A nanobody against the ribonuclease P protein of Corynebacterium

A glutamate at the end of a helix sits in the middle of this binding site, with an aspartate next to it and an arginine about one turn away. It belongs to the target, the protein component of Corynebacterium ribonuclease P, the enzyme that trims the 5′ ends of precursor tRNAs. Every structure and binding effect described here is a computer prediction, with no measurement behind it.

The target sequence is: MLPSKHRLRSSAAFGLTVKRGRKKGSKSVVVYVYEPHTPPLITTGGPRVGLVVSKGVGNSVVRHNVARTIRAAMRNVLEDPAGVELKETHNIVIRALPHSAQASTREVEKDVRSCLRRILQR

The starting nanobody is: EVQLVESGGGLVQTGDSLRLSCAASGSGATLRNAAWFRQAPGKQRELVARVNHYDDTEYADFAKVRFTISRDTAKQTVYLQMSSLRPEDTAVYYCAVRQFGKRYWGQGTQVTVSS

This is the structural model for those sequences.
Amino acid sequence: MLPSKHRLRSSAAFGLTVKRGRKKGSKSVVVYVYEPHTPPLITTGGPRVGLVVSKGVGNSVVRHNVARTIRAAMRNVLEDPAGVELKETHNIVIRALPHSAQASTREVEKDVRSCLRRILQR
Amino acid sequence: EVQLVESGGGLVQTGDSLRLSCAASGSGATLRNAAWFRQAPGKQRELVARVNHYDDTEYADFAKVRFTISRDTAKQTVYLQMSSLRPEDTAVYYCAVRQFGKRYWGQGTQVTVSS
Repeated sequence: MLPSKHRLRSSAAFGLTVKRGRKKGSKSVVVYVYEPHTPPLITTGGPRVGLVVSKGVGNSVVRHNVARTIRAAMRNVLEDPAGVELKETHNIVIRALPHSAQASTREVEKDVRSCLRRILQR
Repeated sequence: EVQLVESGGGLVQTGDSLRLSCAASGSGATLRNAAWFRQAPGKQRELVARVNHYDDTEYADFAKVRFTISRDTAKQTVYLQMSSLRPEDTAVYYCAVRQFGKRYWGQGTQVTVSS
């Protein structure tokens, strides 16, 4: 779904983003954004995005569908940021909340954009 | 890799209608975020209309009543239907697509509206 250049791959990067990133919540998701103080030597193709969909969201079928919905929403944000000031150095983690099991891609996208705007407005 | 080819331009008279087409090709090409822009001689390129992945549309004020953007994903084509054309609509019209933060442009098609 997301191109490989936009995938957050290492568990260390996931952990750092959740631990040290700025976060904002919404009805369907929590979004974390971290910008490393020392940019990595290989920073190509835009921000990197990872997902966390825990068992609290539902069974494996539900979690797969939620992950697909969140990836589609984030793809739309990456294709058209529309005033969200994303940087190639950003590491982003999106954590699903239980409501995401009933949320449309449009609703999740609205929530993701709201969270990103509030995180990045400073 | 994404290639856009506009067609349908030409010389028309005031009050005429004209339909522009934009064919998308190339590996991974998509029309999820497509737009038409125009540029008159000596002026900056300006938005005419755009359509997003939800089929939401946005129009410039001059186009809101007279122009319609549409998309046929099966044909990988986006259209601009122009009606009630005026001499001030004379411009080169460009198709644009946005994919993952990059915007791709066609080479443009000339529309000339005579009195």

Residues are numbered sequentially along each chain, without an antibody scheme, and every mutation is in the binder. The central glutamate is target E79. At the start, the binder meets it with R32 and N33 from CDR1 and with R98 and F100 from CDR3. In CDR2, binder H53, Y54 and D56 face a patch formed by target N76, R106 and E109. This nanobody is the first working design, and a variant replaces the working design only when predicted to bind better.

From what the model says, N33R with Y54L likely diminishes binding. In the working design, N33 hydrogen-bonds to target E79, while Y54 rests against target R106 and E109 and hydrogen-bonds to both, as well as to N76. The variant cannot be placed reliably on the target. Leucine has neither the ring nor the hydroxyl of tyrosine, which may matter, but the bulky new arginine could also be responsible.

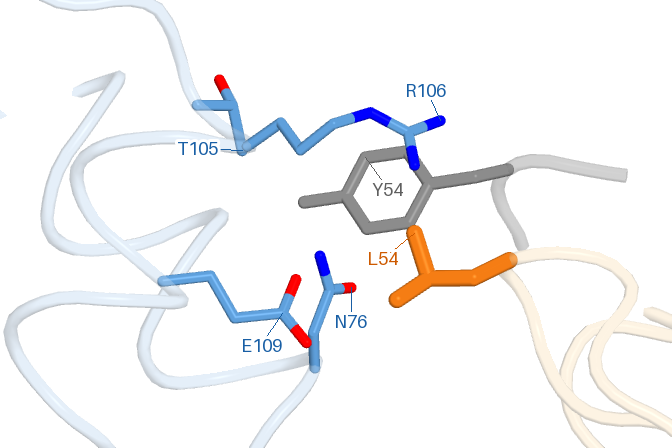
Y54L is shown with the old side chain in gray, the new one in orange, and target N76, R106 and E109 in blue. Each close-up shows one of several predicted models, with close polar atoms joined by dashes; the text counts only contacts that most of the models share.

The predicted affinity conferred by G101I, in CDR3, exceeds that of the working design. Glycine offers only a main-chain hydrogen bond to target L78. Isoleucine keeps that bond and adds packing against target L86, and this nonpolar contact plausibly outweighs the few contacts that shift or lapse elsewhere. G101I is carried forward.

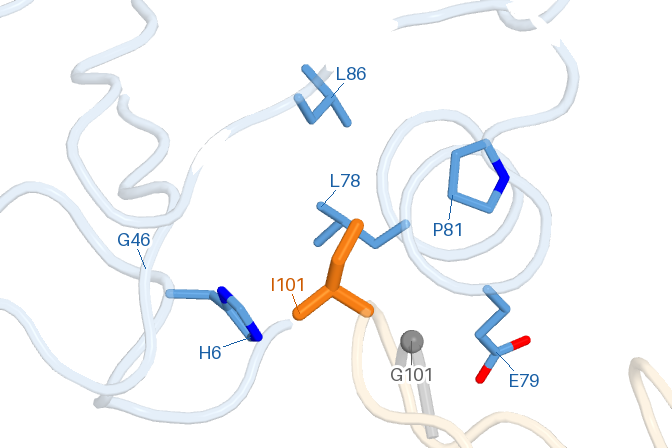
G101I is shown among target H6, L78, E79 and L86.

In the variant with N33K and D56Q, modelled recognition of the target is far poorer than in the working design. Beforehand, N33 hydrogen-bonds to target D80 and the backbone of E79, and D56 forms a salt bridge with target R106. Afterward, no dependable binding mode emerges. Lysine might seem suited to two acidic neighbours, but it may fit badly, or the loss of the charge at binder position 56 may dominate.

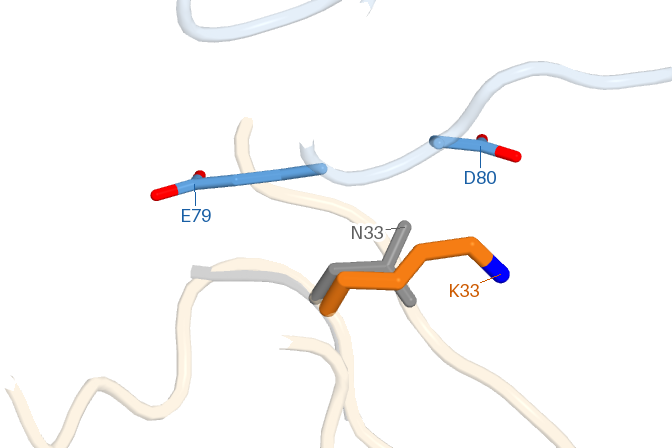
N33K is shown beside target E79 and D80.

The variant combining H53V, F100Y and R103Y is expected to bind much more tightly than the working design. Binder position 53 only grazes target N76 with either side chain, and position 103 in CDR3 has no lasting contact. Y100 keeps the ring packing against target P3, H6 and R75, gives up L78, and gains hydrogen bonds from its backbone to target E79. Meanwhile, binder I101 loses its bond to target L78 and settles against H6, and binder R98 bonds to the L78 backbone. A reseated CDR3 is a reasonable explanation, though no single mutation can be credited. All three are kept.

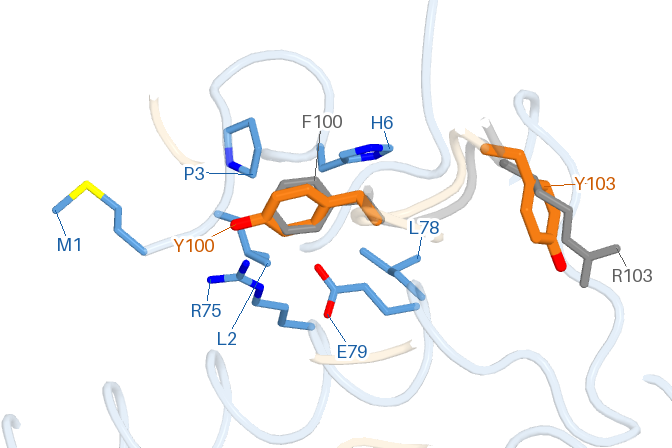
F100Y and R103Y are shown with target P3, H6, R75, L78 and E79.

With Y54F and Y100F together, predicted binding goes down sharply. Each mutation removes only a hydroxyl, yet the model no longer settles on a complex. Y54 hydrogen-bonds to target N76 and E109 in the working design, so its hydroxyl has an evident use. Y100 bonds to target E79 through its backbone, so the contacts do not reveal what that hydroxyl contributes.

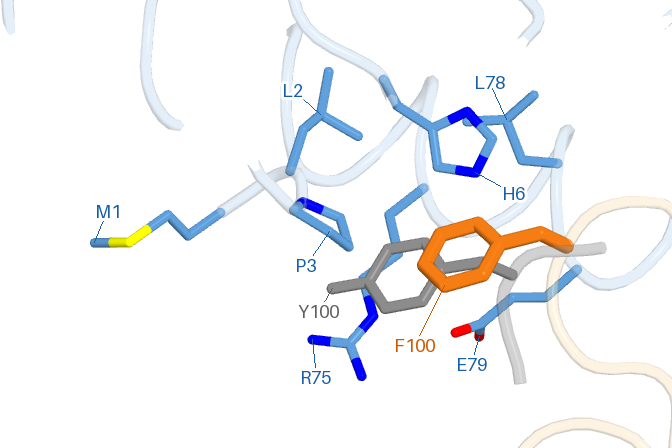
Y100F is shown near target P3, H6, R75 and E79.

According to the model, N33M with E58S likely enhances binding. N33 at this stage simply leans on target E79, whereas the longer, flexible methionine lies across both E79 and D80. In CDR2, binder R50 and N52 also come to rest against target D80, with N52 adding a hydrogen bond. Position 58 in that loop stays clear of the target, although an indirect effect is possible. Fuller coverage of target D80 may explain the gain, and both mutations join the working design.

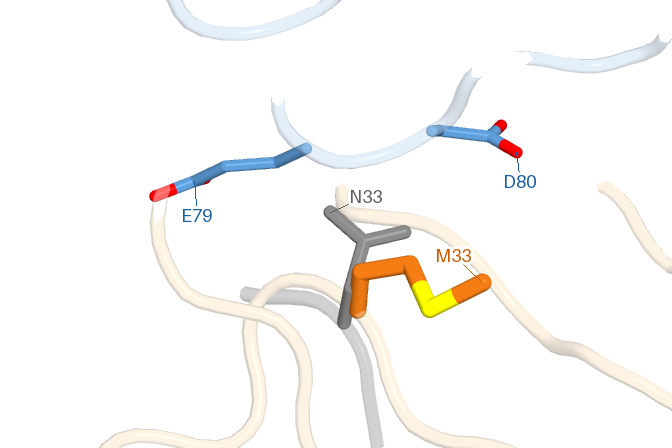
N33M is shown next to target E79 and D80.

The computed affinity with R32Q trails that of the working design. R32 forms a salt bridge with target E79, hydrogen-bonds to N76 and lies against R75, despite their shared positive charge. Glutamine merely brushes target R75 and E79. Removing the apparent repulsion seems to be worth less than the contacts that go with it.

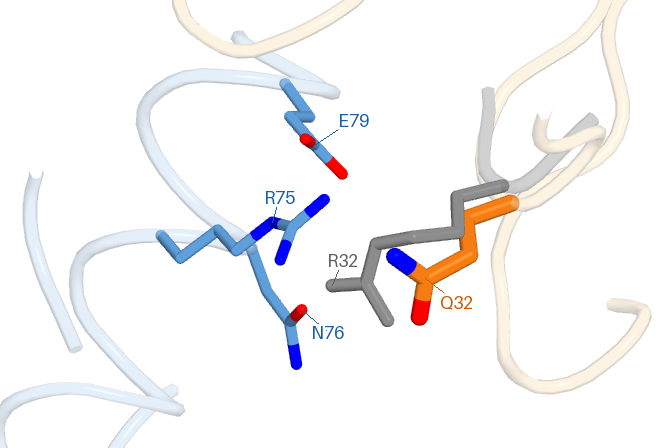
R32Q is shown with target R75, N76 and E79.

In the Y100A variant, recognition of the target is predicted to be poorer. Tyrosine spans target P3, H6 and R75, while alanine reaches only H6. The backbone bonds to target E79 also disappear, as does the contact between binder I101 and target H6. This suggests that the large side chain both covers the surface and holds its loop in position.

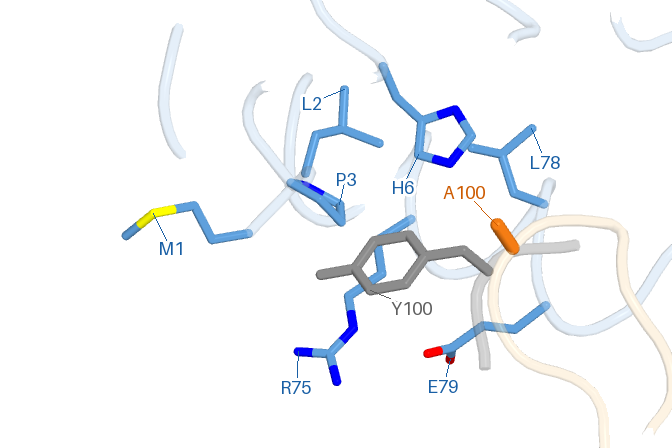
Y100A is shown among target P3, H6, R75 and E79.

The variant with R32G, Y54M and R98S should, by the model's estimate, bind far less tightly than the working design. It removes the side chain that pairs with target E79 in CDR1 and the one that bonds to target N76 and E109 in CDR2. It also removes R98, which lies against target E79 and P81, bonds to the L78 backbone and forms a salt bridge with E85. With all three loops altered and no trustworthy placement, the loss cannot be divided among them.

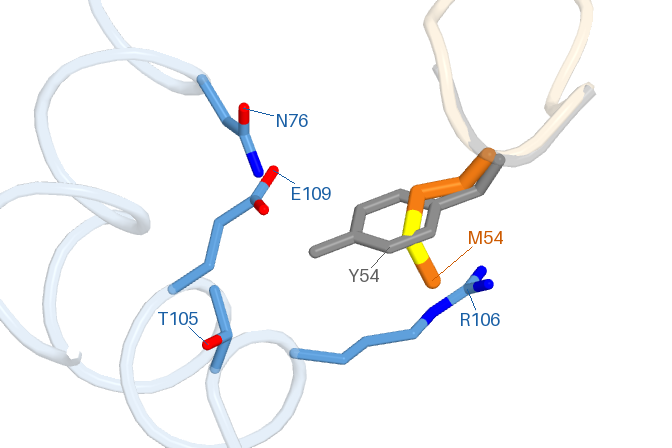
Y54M is shown near target N76, R106 and E109, with the variant laid onto the earlier design's pose.

With R32S and Y54F, computed binding goes down. Serine still hydrogen-bonds to target E79, but lacks the arginine's salt bridge and its contacts with target R75 and N76. Phenylalanine stays against target R106 while losing N76 and E109. Binder Y100 gains a hydrogen bond to target R75, apparently too little to offset the polar contacts lost at the two positions.

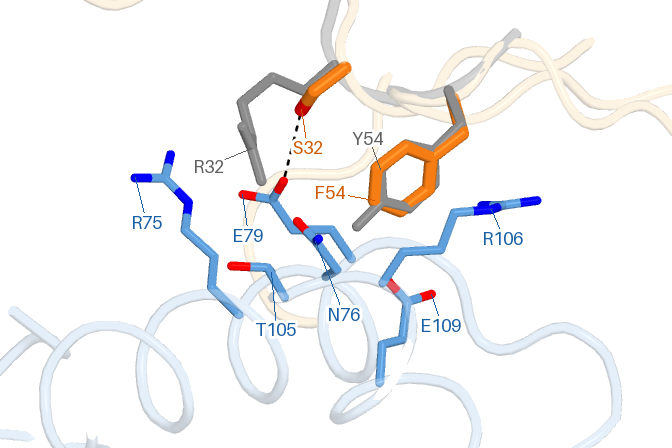
Y54F and R32S are shown with target R75, N76, E79, R106 and E109.

The model indicates that Q99D with Y100V likely weakens binding. Q99 in CDR3 hardly meets target E79; aspartate there gains a salt bridge with target R75 but brings its negative charge close to E79. Valine contacts target P3, R75 and L78, but loses the tyrosine's hold on H6 and part of its bonding to E79. Binder R98 also loses its salt bridge with target E85. Either the charge repulsion or the missing ring could be the main cost.

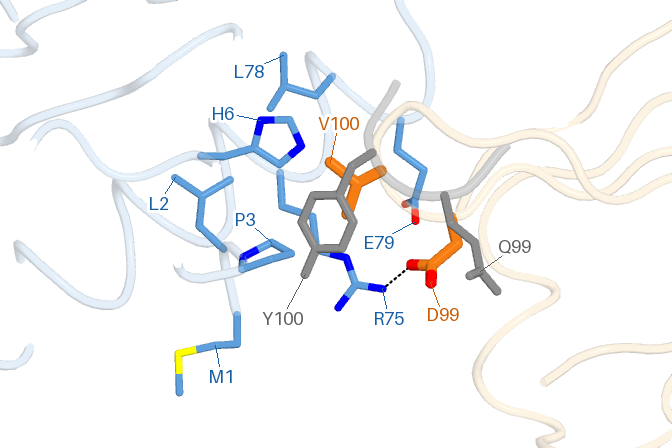
Y100V and Q99D are shown with target P3, H6, R75, L78 and E79.

The affinity predicted for I101T exceeds that of the working design. Isoleucine by now touches target H6, P47, L78 and E88, and threonine keeps only H6 and L78, so the contacts alone do not explain the gain. One possibility is that a smaller, partly polar side chain with the same branching suits this mixed surface better. I101T is carried forward.

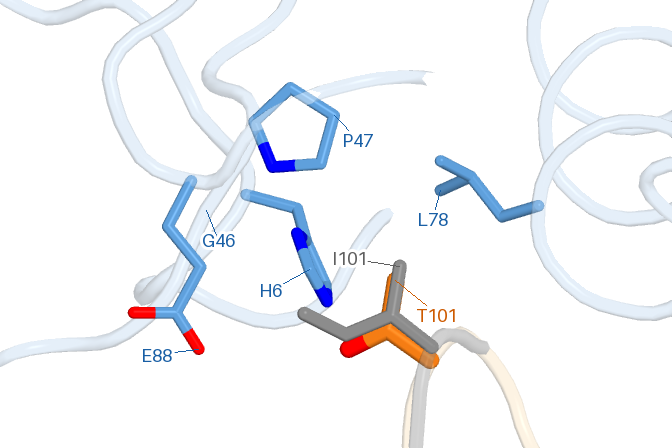
I101T is shown among target H6, P47, L78 and E88.

In the T101G variant, modelled recognition is far poorer than in the working design. Glycine makes a main-chain hydrogen bond with target L78, but has no side chain to replace the threonine's packing on H6 and L78. Next door, binder Y100 loses its backbone bonds to target E79. The added flexibility may let the loop slip from its favorable arrangement.

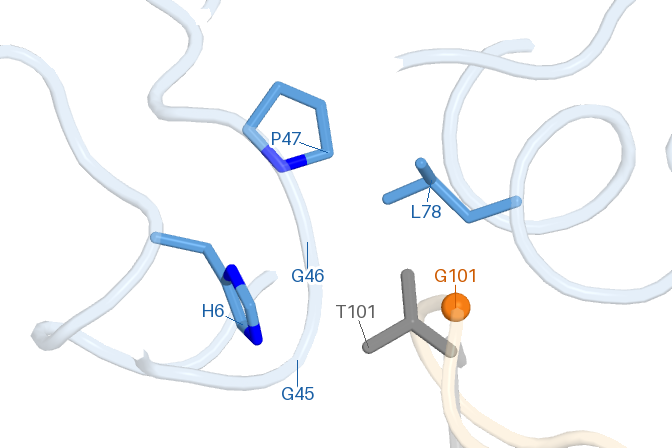
T101G is shown near target H6, G46, P47 and L78.

The T30S variant is expected to bind about as well as the working design. T30 in CDR1 only skims target R75, and serine makes no persistent contact, so the lost methyl group seems to matter little. The working design keeps T30.

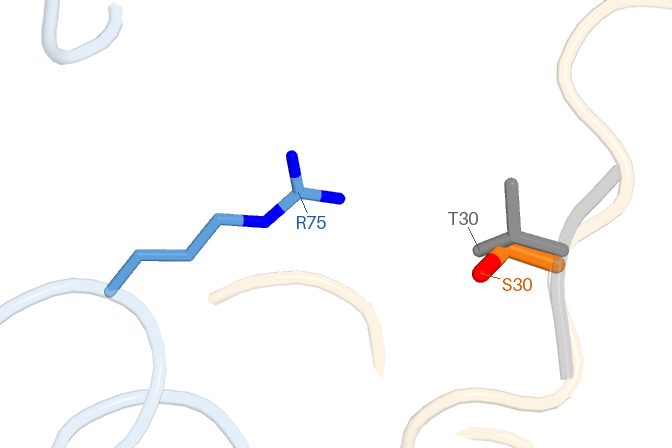
T30S is shown beside target R75.

With R50I and Y100I, predicted binding falls steeply. R50 lies against target D80 and forms a salt bridge with it, and isoleucine there loses touch with the target. I100 preserves the tyrosine's contacts and adds target L78, although binder T101 comes away from target H6. The lost salt bridge is the more visible explanation, but the paired change leaves that unproven.

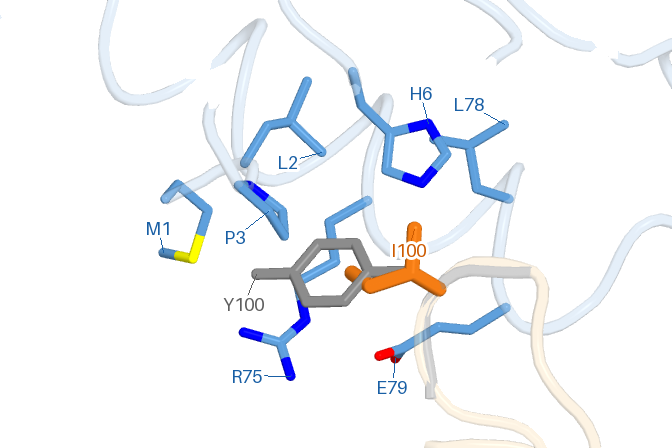
Y100I is shown with target P3, H6, R75, L78 and E79.

From what the model says, combining R50L, Y54M and Y100Q likely diminishes binding greatly. The variant has no reliable docked structure, so only the old contacts offer clues. Leucine cannot pair with the charge of target D80, methionine lacks the hydroxyl for target N76 and E109, and glutamine has no ring to lay across target P3, H6 and R75.

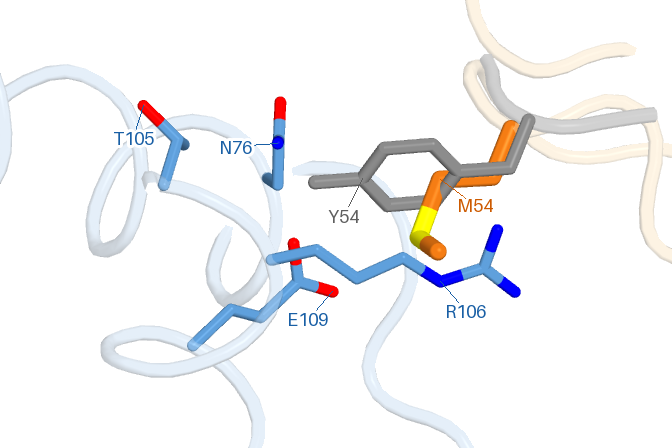
Y54M is shown with target N76, T105, R106 and E109, the variant being superimposed on the earlier design's pose.

The computed affinity conferred by M33N, Y100F and T101G trails far behind that of the working design. All three restore starting residues. Asparagine only brushes target E79 and D80, where methionine packs, and target D80 loses its salt bridge with binder R50 and its hydrogen bond with binder N52. F100 loses target R75, and G101 trades packing on target H6 and L78 for a main-chain bond to E79. Binder R98 picks up a salt bridge with target D80, which apparently does not compensate.

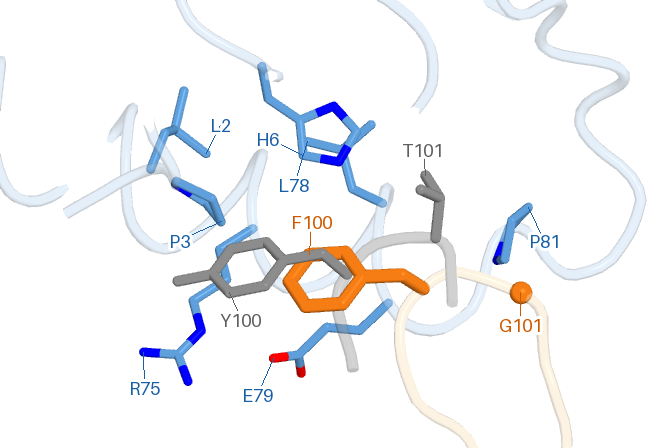
Y100F and T101G are shown among target P3, H6, R75, L78 and E79.

In the variant with Q99R and T101M, predicted recognition is poorer than in the working design. Arginine, like the glutamine before it, scarcely reaches target E79. Methionine keeps target L78 and extends to P47 and L86, but leaves H6. A longer nonpolar side chain at binder position 101 may suit the site less well, though the added charge at position 99 could also contribute.

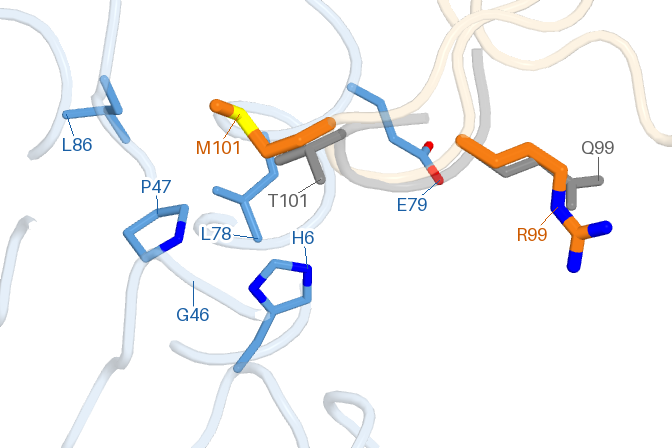
T101M and Q99R are shown with target H6, P47, L78, E79 and L86.

The variant with R32K and R98G is expected to bind far less tightly than the working design. Both arginines contact target E79, with R32 also engaging target R75 and N76, and R98 engaging target L78 and P81. The model finds no convincing arrangement without them. Lysine keeps the charge but lacks arginine's flat, hydrogen-bonding end, and glycine removes the side chain altogether, so either could be responsible.

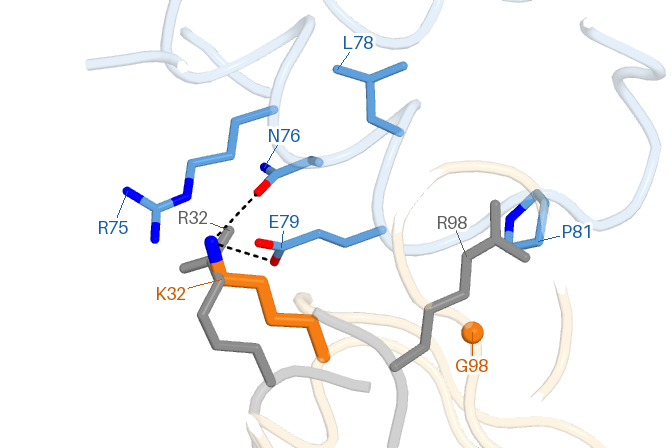
R32K and R98G are shown with target R75, N76, L78, E79 and P81.

The best design overall carries N33M, H53V, E58S, F100Y, G101T and R103Y relative to the start. It is predicted to bind far better than the starting nanobody, and its interface is modelled with confidence.

Its sequence is: EVQLVESGGGLVQTGDSLRLSCAASGSGATLRMAAWFRQAPGKQRELVARVNVYDDTSYADFAKVRFTISRDTAKQTVYLQMSSLRPEDTAVYYCAVRQYTKYYWGQGTQVTVSS

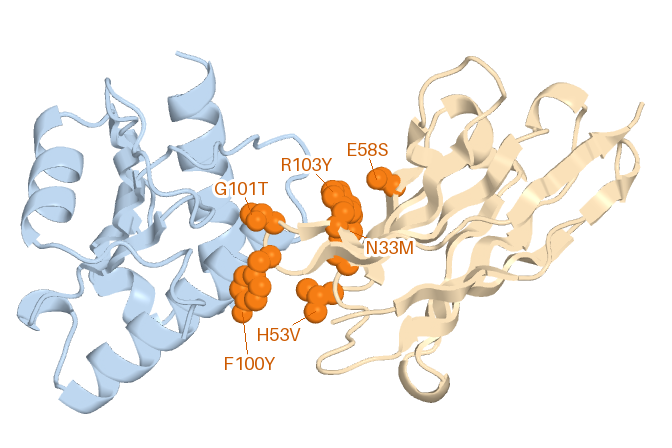
The whole final complex is shown with the target in pale blue, the binder in pale orange, and the side chains that differ from the start as orange spheres.

The predictions favor a binder that surrounds target E79 and D80 with positive charge and close packing. Binder R32 pairs with target E79 and binder R50 with target D80, supported by M33, N52 and R98 of the binder. Toward target N76, R106 and E109, they favor keeping binder Y54, with its ring and hydroxyl, and the acidic D56. Of these positions, only 32 is tested alone, so the others rest on contacts and combined mutations.

In CDR3, the predictions favor tyrosine at position 100, covering target P3, H6 and R75 while its backbone bonds to E79. At binder position 101 they favor a small branched side chain, with threonine ahead of isoleucine and both ahead of glycine. Binder positions 30, 53, 58 and 103 make little or no direct contact in the best design. The changes to avoid, on this computed evidence, are replacing the interface arginines, stripping the ring or hydroxyl from the interface tyrosines, and leaving position 101 without a side chain.